# Fitting a nanobody to Csm2

A phenylalanine near the C-terminal end of the target lies beneath all three binding loops of the starting nanobody. The target is the CRISPR system Cms protein Csm2 from Bacillota, possibly a single domain of it, and the site is mostly helical.

Target sequence: MKKCVEKAEAVITSLQKNRIKGITTNKLRNLLSLTNFLFDMSRQEGDVLSEEMQERVAYTRMRFAYEAGRDQEVKEFIEKAELMTVMKAIGNSKSRLEQFCRYMESLVGFHKFYFESEGR

Starting nanobody: QVQLVESGGGSVQPGESLRLSCQASGRTSDVHAMAWYRQAPGKQRELVARIGITGNTKYGDSAWGRFTISRDNTRNTVYLQMTSLNVEDTAVYYCNGFNVFAFRGGGRGEYWGRGTQVTVSS

Co-folded model of the target and the binder:
């Protein structure tokens, strides 16, 4: 858990250092929303994910690939944060699914912290 | 629930230094990043400095080179060391804490202190 929060901060600050402009917080929140069902439903799962839940993870990964195909900023973010790899690594593990969901939360949270809180 | 309490504000003369502290209490594990903001009369609130969970820092334009933010995670405290103060630094300084997990539910994820007054006058 602590590692995913620290990794998320590193991803976001690397975007800030290299470019001012990039993916918006709204686009990140849209990606996060695709994971809400996974996080909510994971509470009903045992330590080994059901086949149904594994299929839902695969579907979510496909949705991320679709969003990357239609928006260059989303594509670059997904690649930088290694989201396709992280989702594939979930396999049948409830623990890895929960870590991925928290990683997504942290990415959105740090993006807001570093890009939207200036000048307020 | 998180509470942020600032201290160290006061009145100083131009050229002097001042150190602000902000201590978090309560559910401090919910505070992943911290910042200092300030608001002078008649002006918008502006970022002074921020520090992330890994120690990564960023400074506002008015603070660059003169102010230093630092963090002691064992005391759940963030500091702002201000040097070479001038009249334009007169403002209420606010501590800000940030929970990165708040946004799945649409929350704001921020905690604010009540502020501490810094006055620079001869």
């Amino acid at each position: 858990m602590k590692k995913c929060v620290e990794k998320a901060e590193a991803v976001i600050t690397s975007l800030q250092k290299n470019r001012i402009k990039g993916i918006t917080t709204n686009k990140l929140r849209n990606l996060l929303s695709l994971t809400n069902f996974l996080f909510d439903m994971s509470r009903q799962e045992g330590d080994v994910l059901s086949e149904e839940m594994q299929e839902r993870v695969a579907y979510t990964r496909m949705r991320f690939a679709y969003e990357a195909g239609r928006d260059q900023e989303v594509k670059e973010f997904i690649e930088k944060a290694e989201l396709m790899t992280v989702m594939k690594a979930i396999g049948n593990s409830k623990s890895r699914l929960e870590q991925f969901c928290r990683y997504m939360e942290s990415l959105v949270g740090f993006h807001k912290f570093y890009f939207e809180s200036e000048g307020r | 629930q998180v509470q942020l309490v600032e201290s160290g504000g006061g009145s100083v003369q131009p050229g002097e230094s001042l150190r602000l502290s902000c201590q978090a209490s309560g559910r401090t594990s919910d505070v992943h990043a911290m910042a200092w903001y300030r608001q002078a009369p008649g002006k918008q609130r502006e970022l002074v400095a921020r520090i992330g969970i890994t120690g990564n820092t960023k400074y506002g334009d008015s603070a660059w080179g003169r102010f230093t933010i630092s963090r002691d995670n064992t005391r759940n405290t963030v500091y702002l060391q201000m040097t070479s103060l001038n009249v334009e630094d007169t403002a209420v300084y606010y501590c800000n804490g940030f929970n990165v997990f708040a946004f799945r539910g649409g929350g704001r994820g921020e905690y604010w202190g009540r502020g501490t007054q810094v006055t620079v006058s001869s």

All structures and binding outcomes here are computed predictions, and none has been measured. Numbering runs sequentially along each chain, without an antibody scheme.

That phenylalanine is the target's Phe113, touched by the binder's Ala33 in CDR1, Arg50 in CDR2 and Phe98 in CDR3. Each design below mutates the current lead, initially the starting nanobody, and is compared with it.

## R104Y

Is R104Y predicted to make the better binder? Yes, and it becomes the current lead.

In CDR3, Arg104 packs against the target's Leu32 and Phe39 and forms a salt bridge with Glu105. Tyrosine gives up that bridge and a hydrogen bond to Asn36, but keeps those to Thr35 and the Cys101 backbone while packing more broadly. The binder's backbone at positions 102 to 104 now hydrogen-bonds to the target's Glu105. A ring with a polar tip seems to suit this partly hydrophobic patch.

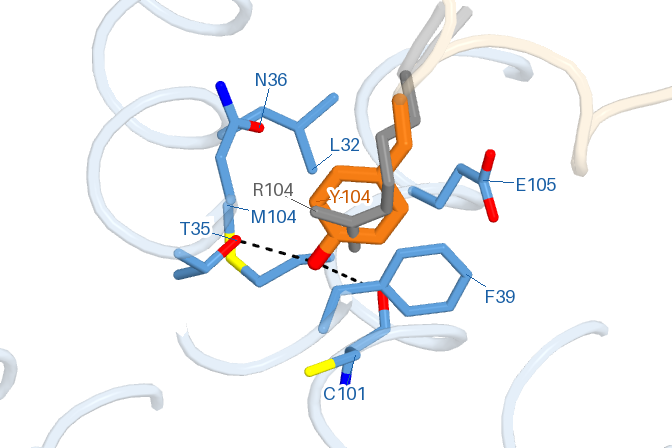
R104Y beside the target's Leu32, Thr35, Phe39 and Glu105, with the old side chain gray, the new one orange and target residues blue. The close-ups each come from a single predicted structure, whose polar contacts are dashed; some don't hold up in repeat predictions, and the text doesn't count them.

## I53Y

Does I53Y compromise predicted binding? No, it improves it, and the mutation is carried forward.

Ile53 in CDR2 rests on the target's Val5 and Glu9. Tyrosine keeps the Val5 contact and a backbone hydrogen bond to Glu9, and reaches Glu6 and Phe110. The larger ring probably helps by spanning neighboring helices.

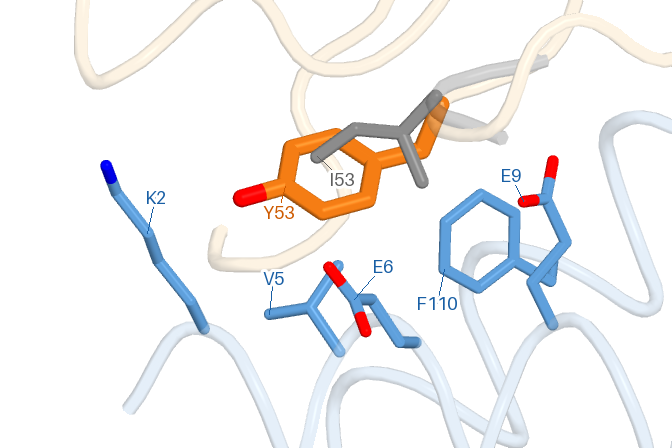
I53Y with the target's Val5, Glu6, Glu9 and Phe110.

## V31I, R50S and N56V

Do V31I, R50S and N56V disrupt the modelled association? No, they promote it, and all three enter the current lead.

Position 31 in CDR1 has no steady contact either way, and position 56 in CDR2 still only grazes the target. Ser50 keeps touching Phe113 but loses arginine's links to the target's Tyr114, Ser117 and Glu118. Meanwhile, the binder's Tyr37 and Asn96 gain hydrogen bonds to the target's Arg120. These may offset the losses, though no single mutation can take the credit.

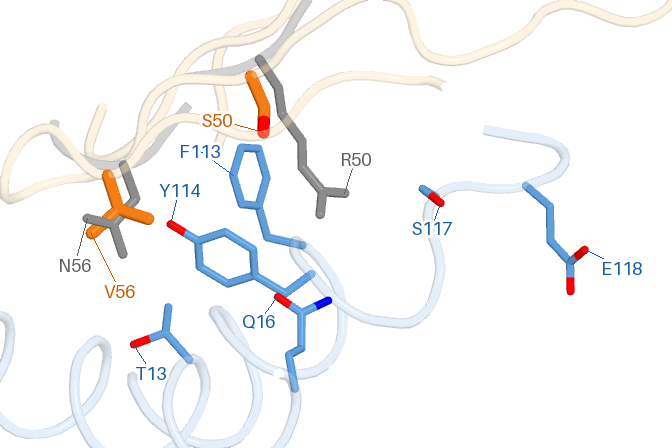
R50S and N56V with the target's Thr13, Phe113, Tyr114, Ser117 and Glu118.

## N96Y

What is N96Y likely to do to binding? Likely nothing much, so the current lead stays.

At the base of CDR3, tyrosine trades asparagine's hydrogen bond to the target's Arg120 for packing on Phe113. The binder's Tyr37 and Glu110 also let go of Arg120. The gain and the losses appear to cancel.

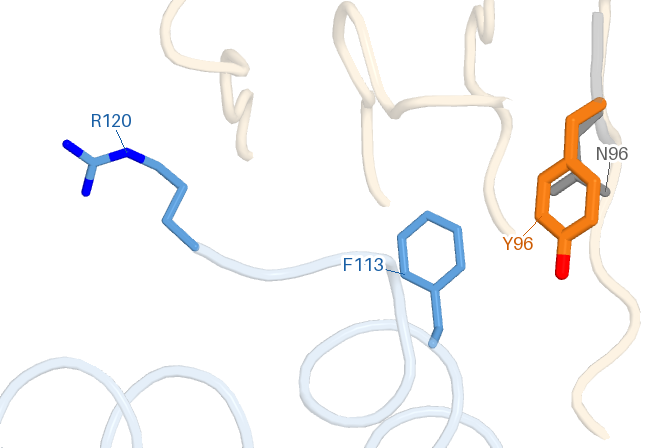
N96Y with the target's Phe113 and Arg120.

## V56M, K58D and N96D

Should we expect V56M, K58D and N96D to leave binding intact, or change it? The prediction is a large change for the worse.

Met56 packs on the target's Tyr114, which valine only brushes. Neither aspartate finds a steady partner, though, and the hydrogen bonds from the binder's Asn96 and Tyr37 to the target's Arg120 vanish. Added negative charge near the target's Glu118 may contribute.

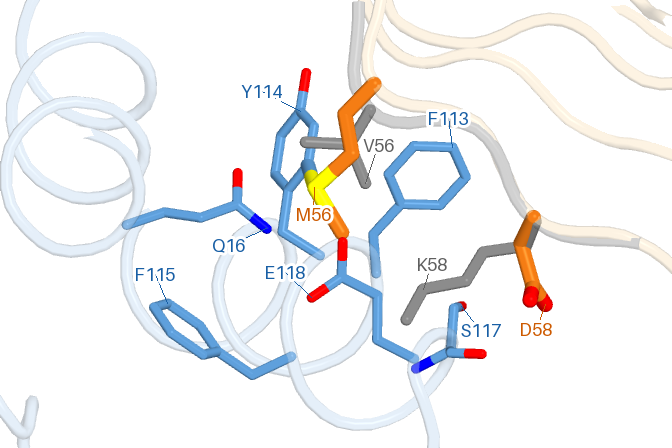
V56M and K58D with the target's Gln16, Tyr114 and Glu118, with the old binder laid onto the new pose.

## A102S, Y104F and E110D

Is the design with A102S, Y104F and E110D predicted to bind better? No, it is predicted to be worse.

Two of these CDR3 mutations preserve their contacts: Ser102 keeps a backbone hydrogen bond to the target's Glu105, and Asp110 keeps a salt bridge with Arg120. Phe104, lacking a hydroxyl, loses the bonds to the target's Thr35 and Cys101. That is a plausible cause, but the binder's Phe103 also slips off Arg29 and Lys112.

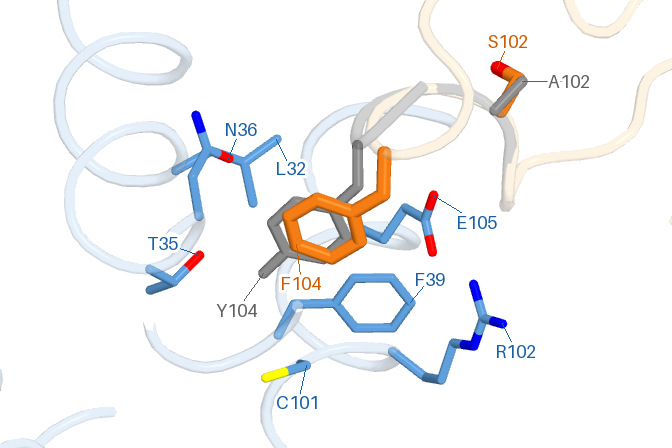
Y104F and A102S with the target's Thr35, Phe39, Cys101 and Glu105.

## A33T, S50G and F103L

Do A33T, S50G and F103L compromise predicted binding? Yes, they weaken it.

Thr33 adds contact with the target's Phe110, while Gly50 all but leaves Phe113. In CDR3, Phe103 spreads across the target's Arg29, Glu105, Val108, Gly109 and Lys112, and leucine keeps only Val108 of that packing. Lost surface coverage may outweigh what threonine adds.

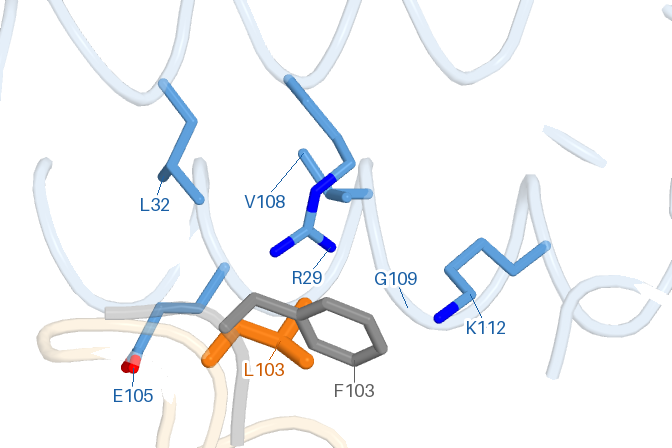
F103L, from the design with A33T and S50G, beside the target's Arg29, Val108 and Lys112.

## F103L

Does F103L alone disrupt the modelled association? Yes, the design fares worse than the current lead.

Leucine touches the target's Leu32 and Val108 but leaves Arg29, Gly109 and Lys112. Next door, the binder's Tyr104 loses its hydrogen bond to the target's Cys101 backbone. Hydrophobicity alone seems insufficient: a flat ring can lie along arginine and lysine side chains in a way that branched leucine does not match.

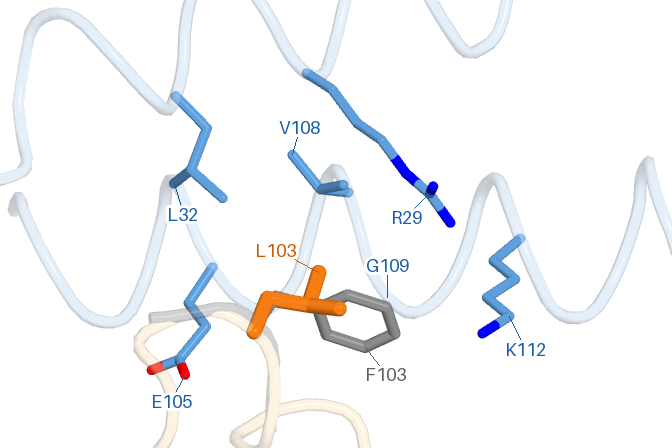
F103L with the target's Arg29, Leu32, Val108 and Lys112.

## S50Y, F98Y and F103L

What are S50Y, F98Y and F103L likely to do to binding? Likely diminish it sharply.

Tyr50 gains a hydrogen bond to the target's Gln16 and packing on Tyr114. Tyr98 keeps most of phenylalanine's contacts but loses Arg120, and Leu103 again covers little. The drop exceeds that of F103L alone, which suggests a further cost from one or both tyrosines that the contacts do not clearly explain.

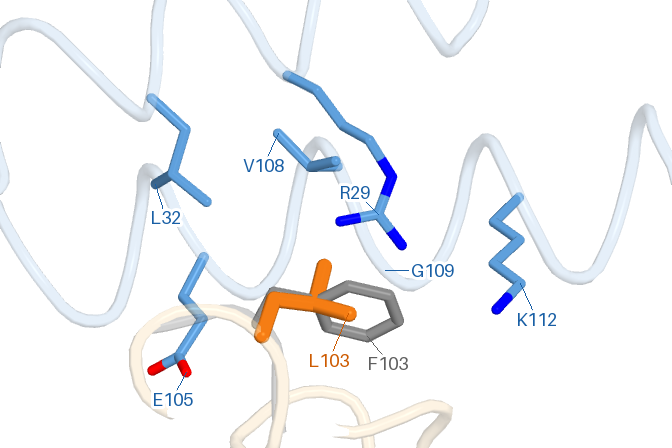
F103L, from the design with S50Y and F98Y, beside the target's Arg29, Val108 and Lys112.

## Y104F

Should we expect Y104F alone to leave binding intact, or change it? It changes predicted binding for the worse.

The ring still packs on the target's Leu32, Asn36 and Phe39, but the hydrogen bonds to Thr35 and the Cys101 backbone disappear, as does the backbone bond from the binder's Ala102 to the target's Glu105. With only a hydroxyl removed, we can infer that this group helps anchor the loop.

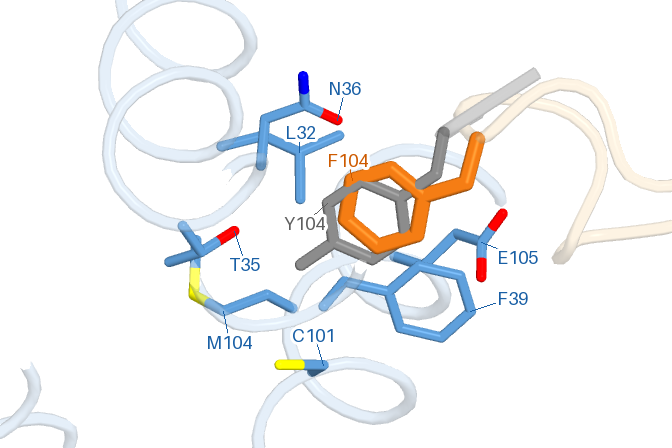
Y104F with the target's Leu32, Thr35, Phe39 and Cys101.

## T54H, F98W and F103N

Are T54H, F98W and F103N predicted to give a better binder? No, a far worse one.

His54 in CDR2 preserves threonine's hydrogen bonds to the target's Glu9, and Trp98 remains on Lys112, Phe113 and Arg120. Asn103 adds a hydrogen bond to the Glu105 backbone but keeps only Val108 as a packing partner, and its neighbors Ala102 and Tyr104 lose hydrogen bonds to the target. Removing the ring at 103 is a likely contributor.

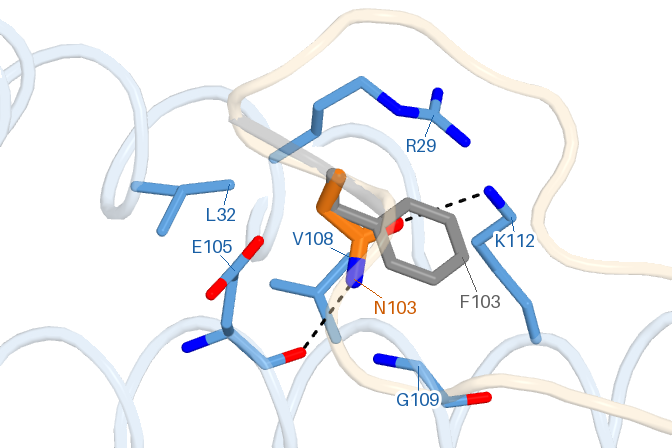
F103N with the target's Arg29, Glu105, Val108 and Lys112.

## G52N, F103L and E110Q

Do G52N, F103L and E110Q compromise predicted binding? Yes, severely.

The complex cannot be modelled reliably, so the new contacts are unknown. In the current lead, Gly52 of CDR2 sits close to the target's Glu9 and Tyr114, where a side chain might not fit. Glutamine at 110 also lacks the charge for a salt bridge with the target's Arg120, and F103L is already unfavorable alone.

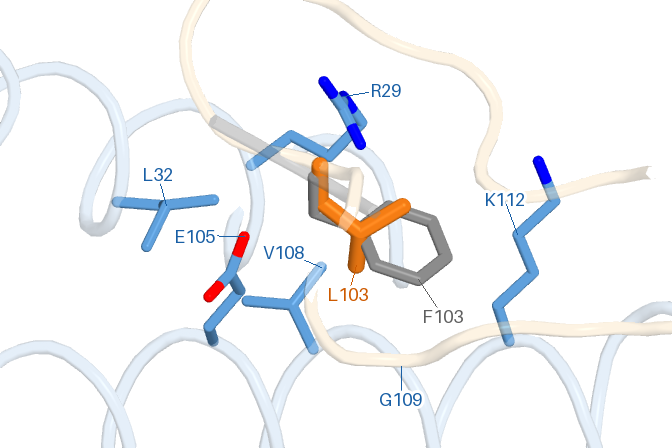
F103L, from the design with G52N and E110Q, with the target's Arg29, Val108 and Lys112.

## A35V

Does A35V disrupt the modelled association? No, it is about unchanged, and the current lead stays.

Both alanine and valine at this CDR1 position pack on the target's Phe113, so the extra bulk finds no new partner. The binder's Tyr37 and Asn96 lose hold of the target's Arg120 at no evident cost, suggesting those contacts are dispensable.

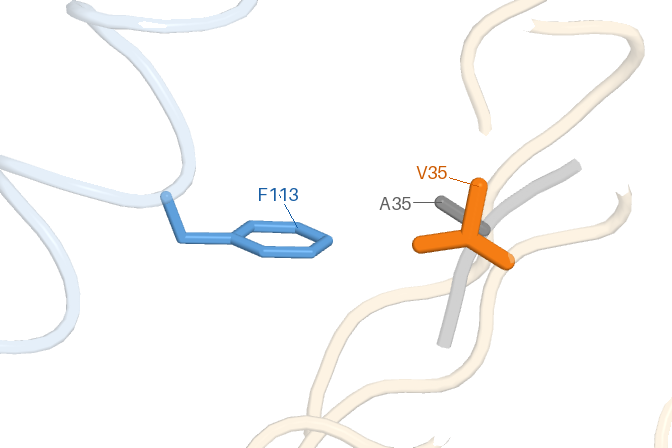
A35V with the target's Phe113.

## I51L, Y53S and Y104N

What are I51L, Y53S and Y104N likely to do to binding? Likely diminish it greatly.

Position 51 hardly engages the target with either side chain. Ser53 gains a hydrogen bond to the target's Glu9 but abandons Val5, Glu6 and Phe110. Asn104 leaves the Leu32 and Phe39 patch and merely skims Arg29. Small polar residues apparently cannot replace the two rings, though their separate costs are unknown.

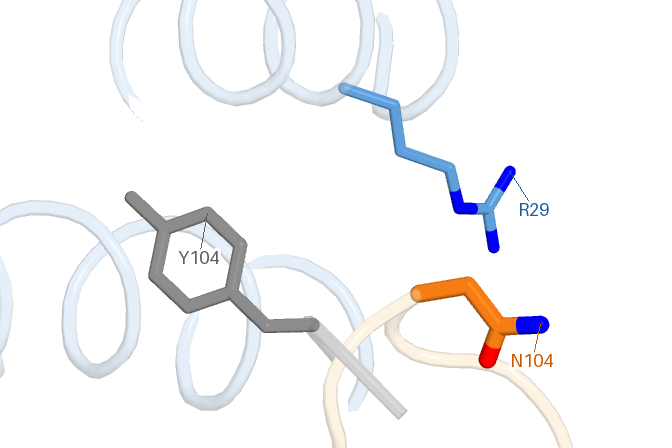
Y104N with the target's Arg29, with the old binder laid onto the new pose.

## I51L, G52D and E110G

Should we expect I51L, G52D and E110G to leave binding intact, or change it? They change the prediction greatly for the worse.

Again no dependable pose emerges. Asp52 would put a negative charge near the target's Glu9, and Gly110 cannot form a salt bridge with Arg120. Both designs without a reliable pose alter the binder's Gly52 and Glu110 together, so neither position can be singled out.

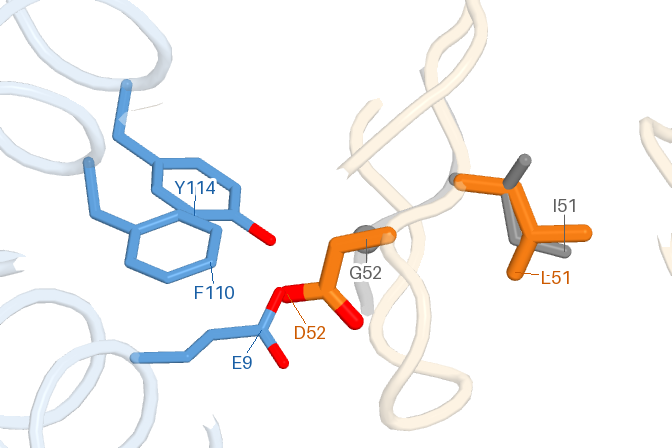
G52D and I51L with the target's Glu9, Phe110 and Tyr114, with the variant laid onto the earlier design's pose.

## S50R, N96Y and G109D

Is the design with S50R, N96Y and G109D predicted to be the better binder? Yes, and it becomes the current lead.

The restored Arg50 reaches beyond the target's Phe113 to pack on Tyr114 and hydrogen-bond to Gln16 and Ser117. Tyr96 now contacts both Phe113 and Arg120, keeping the hydrogen bond to the latter. In CDR3, Asp109 forms a salt bridge with the target's Lys112 where glycine had no steady contact, and the binder's Lys58 regains its bridge to Glu118. N96Y alone is neutral and R50S belongs to an earlier improvement, so the benefit may depend on the combination.

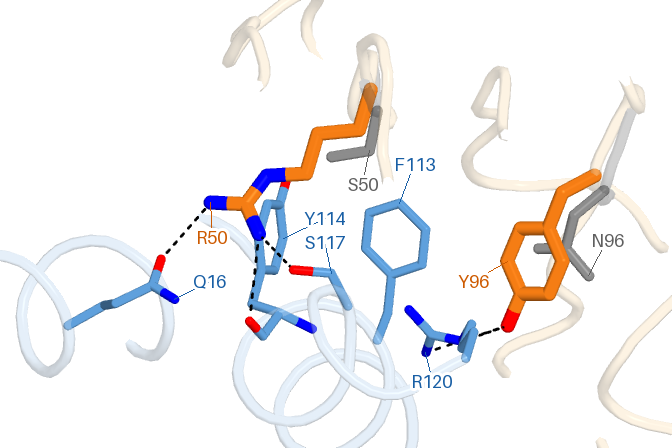
S50R and N96Y with the target's Gln16, Phe113, Tyr114, Ser117 and Arg120.

## What Csm2 asks of a binder

This last design is the best overall, with a confidently modelled interface and far better predicted binding than the start. It carries V31I, I53Y, N56V, N96Y, R104Y and G109D, with position 50 back to arginine.

Final nanobody: QVQLVESGGGSVQPGESLRLSCQASGRTSDIHAMAWYRQAPGKQRELVARIGYTGVTKYGDSAWGRFTISRDNTRNTVYLQMTSLNVEDTAVYYCYGFNVFAFYGGGRDEYWGRGTQVTVSS

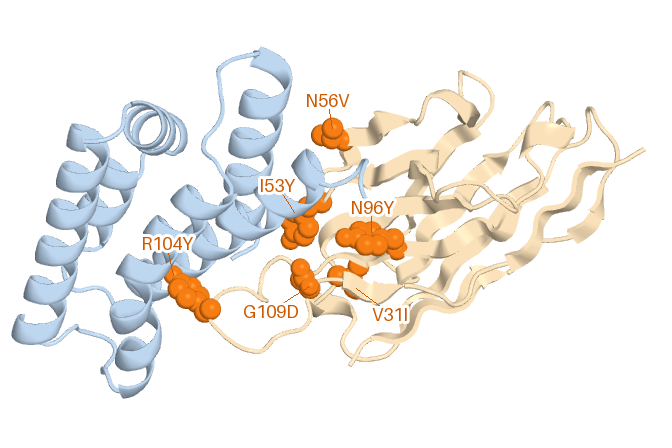
The whole final complex, with the target pale blue, the binder pale orange and side chains that differ from the start as orange spheres.

The predictions favor aromatic side chains at three binder positions, each supported by a single mutation. Tyr104 covers the target's Leu32 and Phe39 while hydrogen-bonding to Thr35 and Cys101. Phe103 lies across the target's Arg29, Val108 and Lys112, and Tyr53 spans Val5 and Phe110. The binder's Phe98, Val100 and Phe101 extend this hydrophobic surface, while backbone hydrogen bonds secure CDR3 to the target's Glu105 and CDR2 to Glu9.

With less certainty, the predictions favor Arg50 and Tyr96 together around the target's Phe113, and complementary charges at the rim: the binder's Asp109, Glu110 and Lys58 facing the target's Lys112, Arg120 and Glu118, respectively.

They argue against losing the ring at binder position 103 or the hydroxyl at 104. On the weaker evidence of grouped mutations, they also discourage shrinking Tyr53, enlarging Phe98, placing aspartates at 58 and 96, or giving Gly52 a side chain while removing the charge at 110.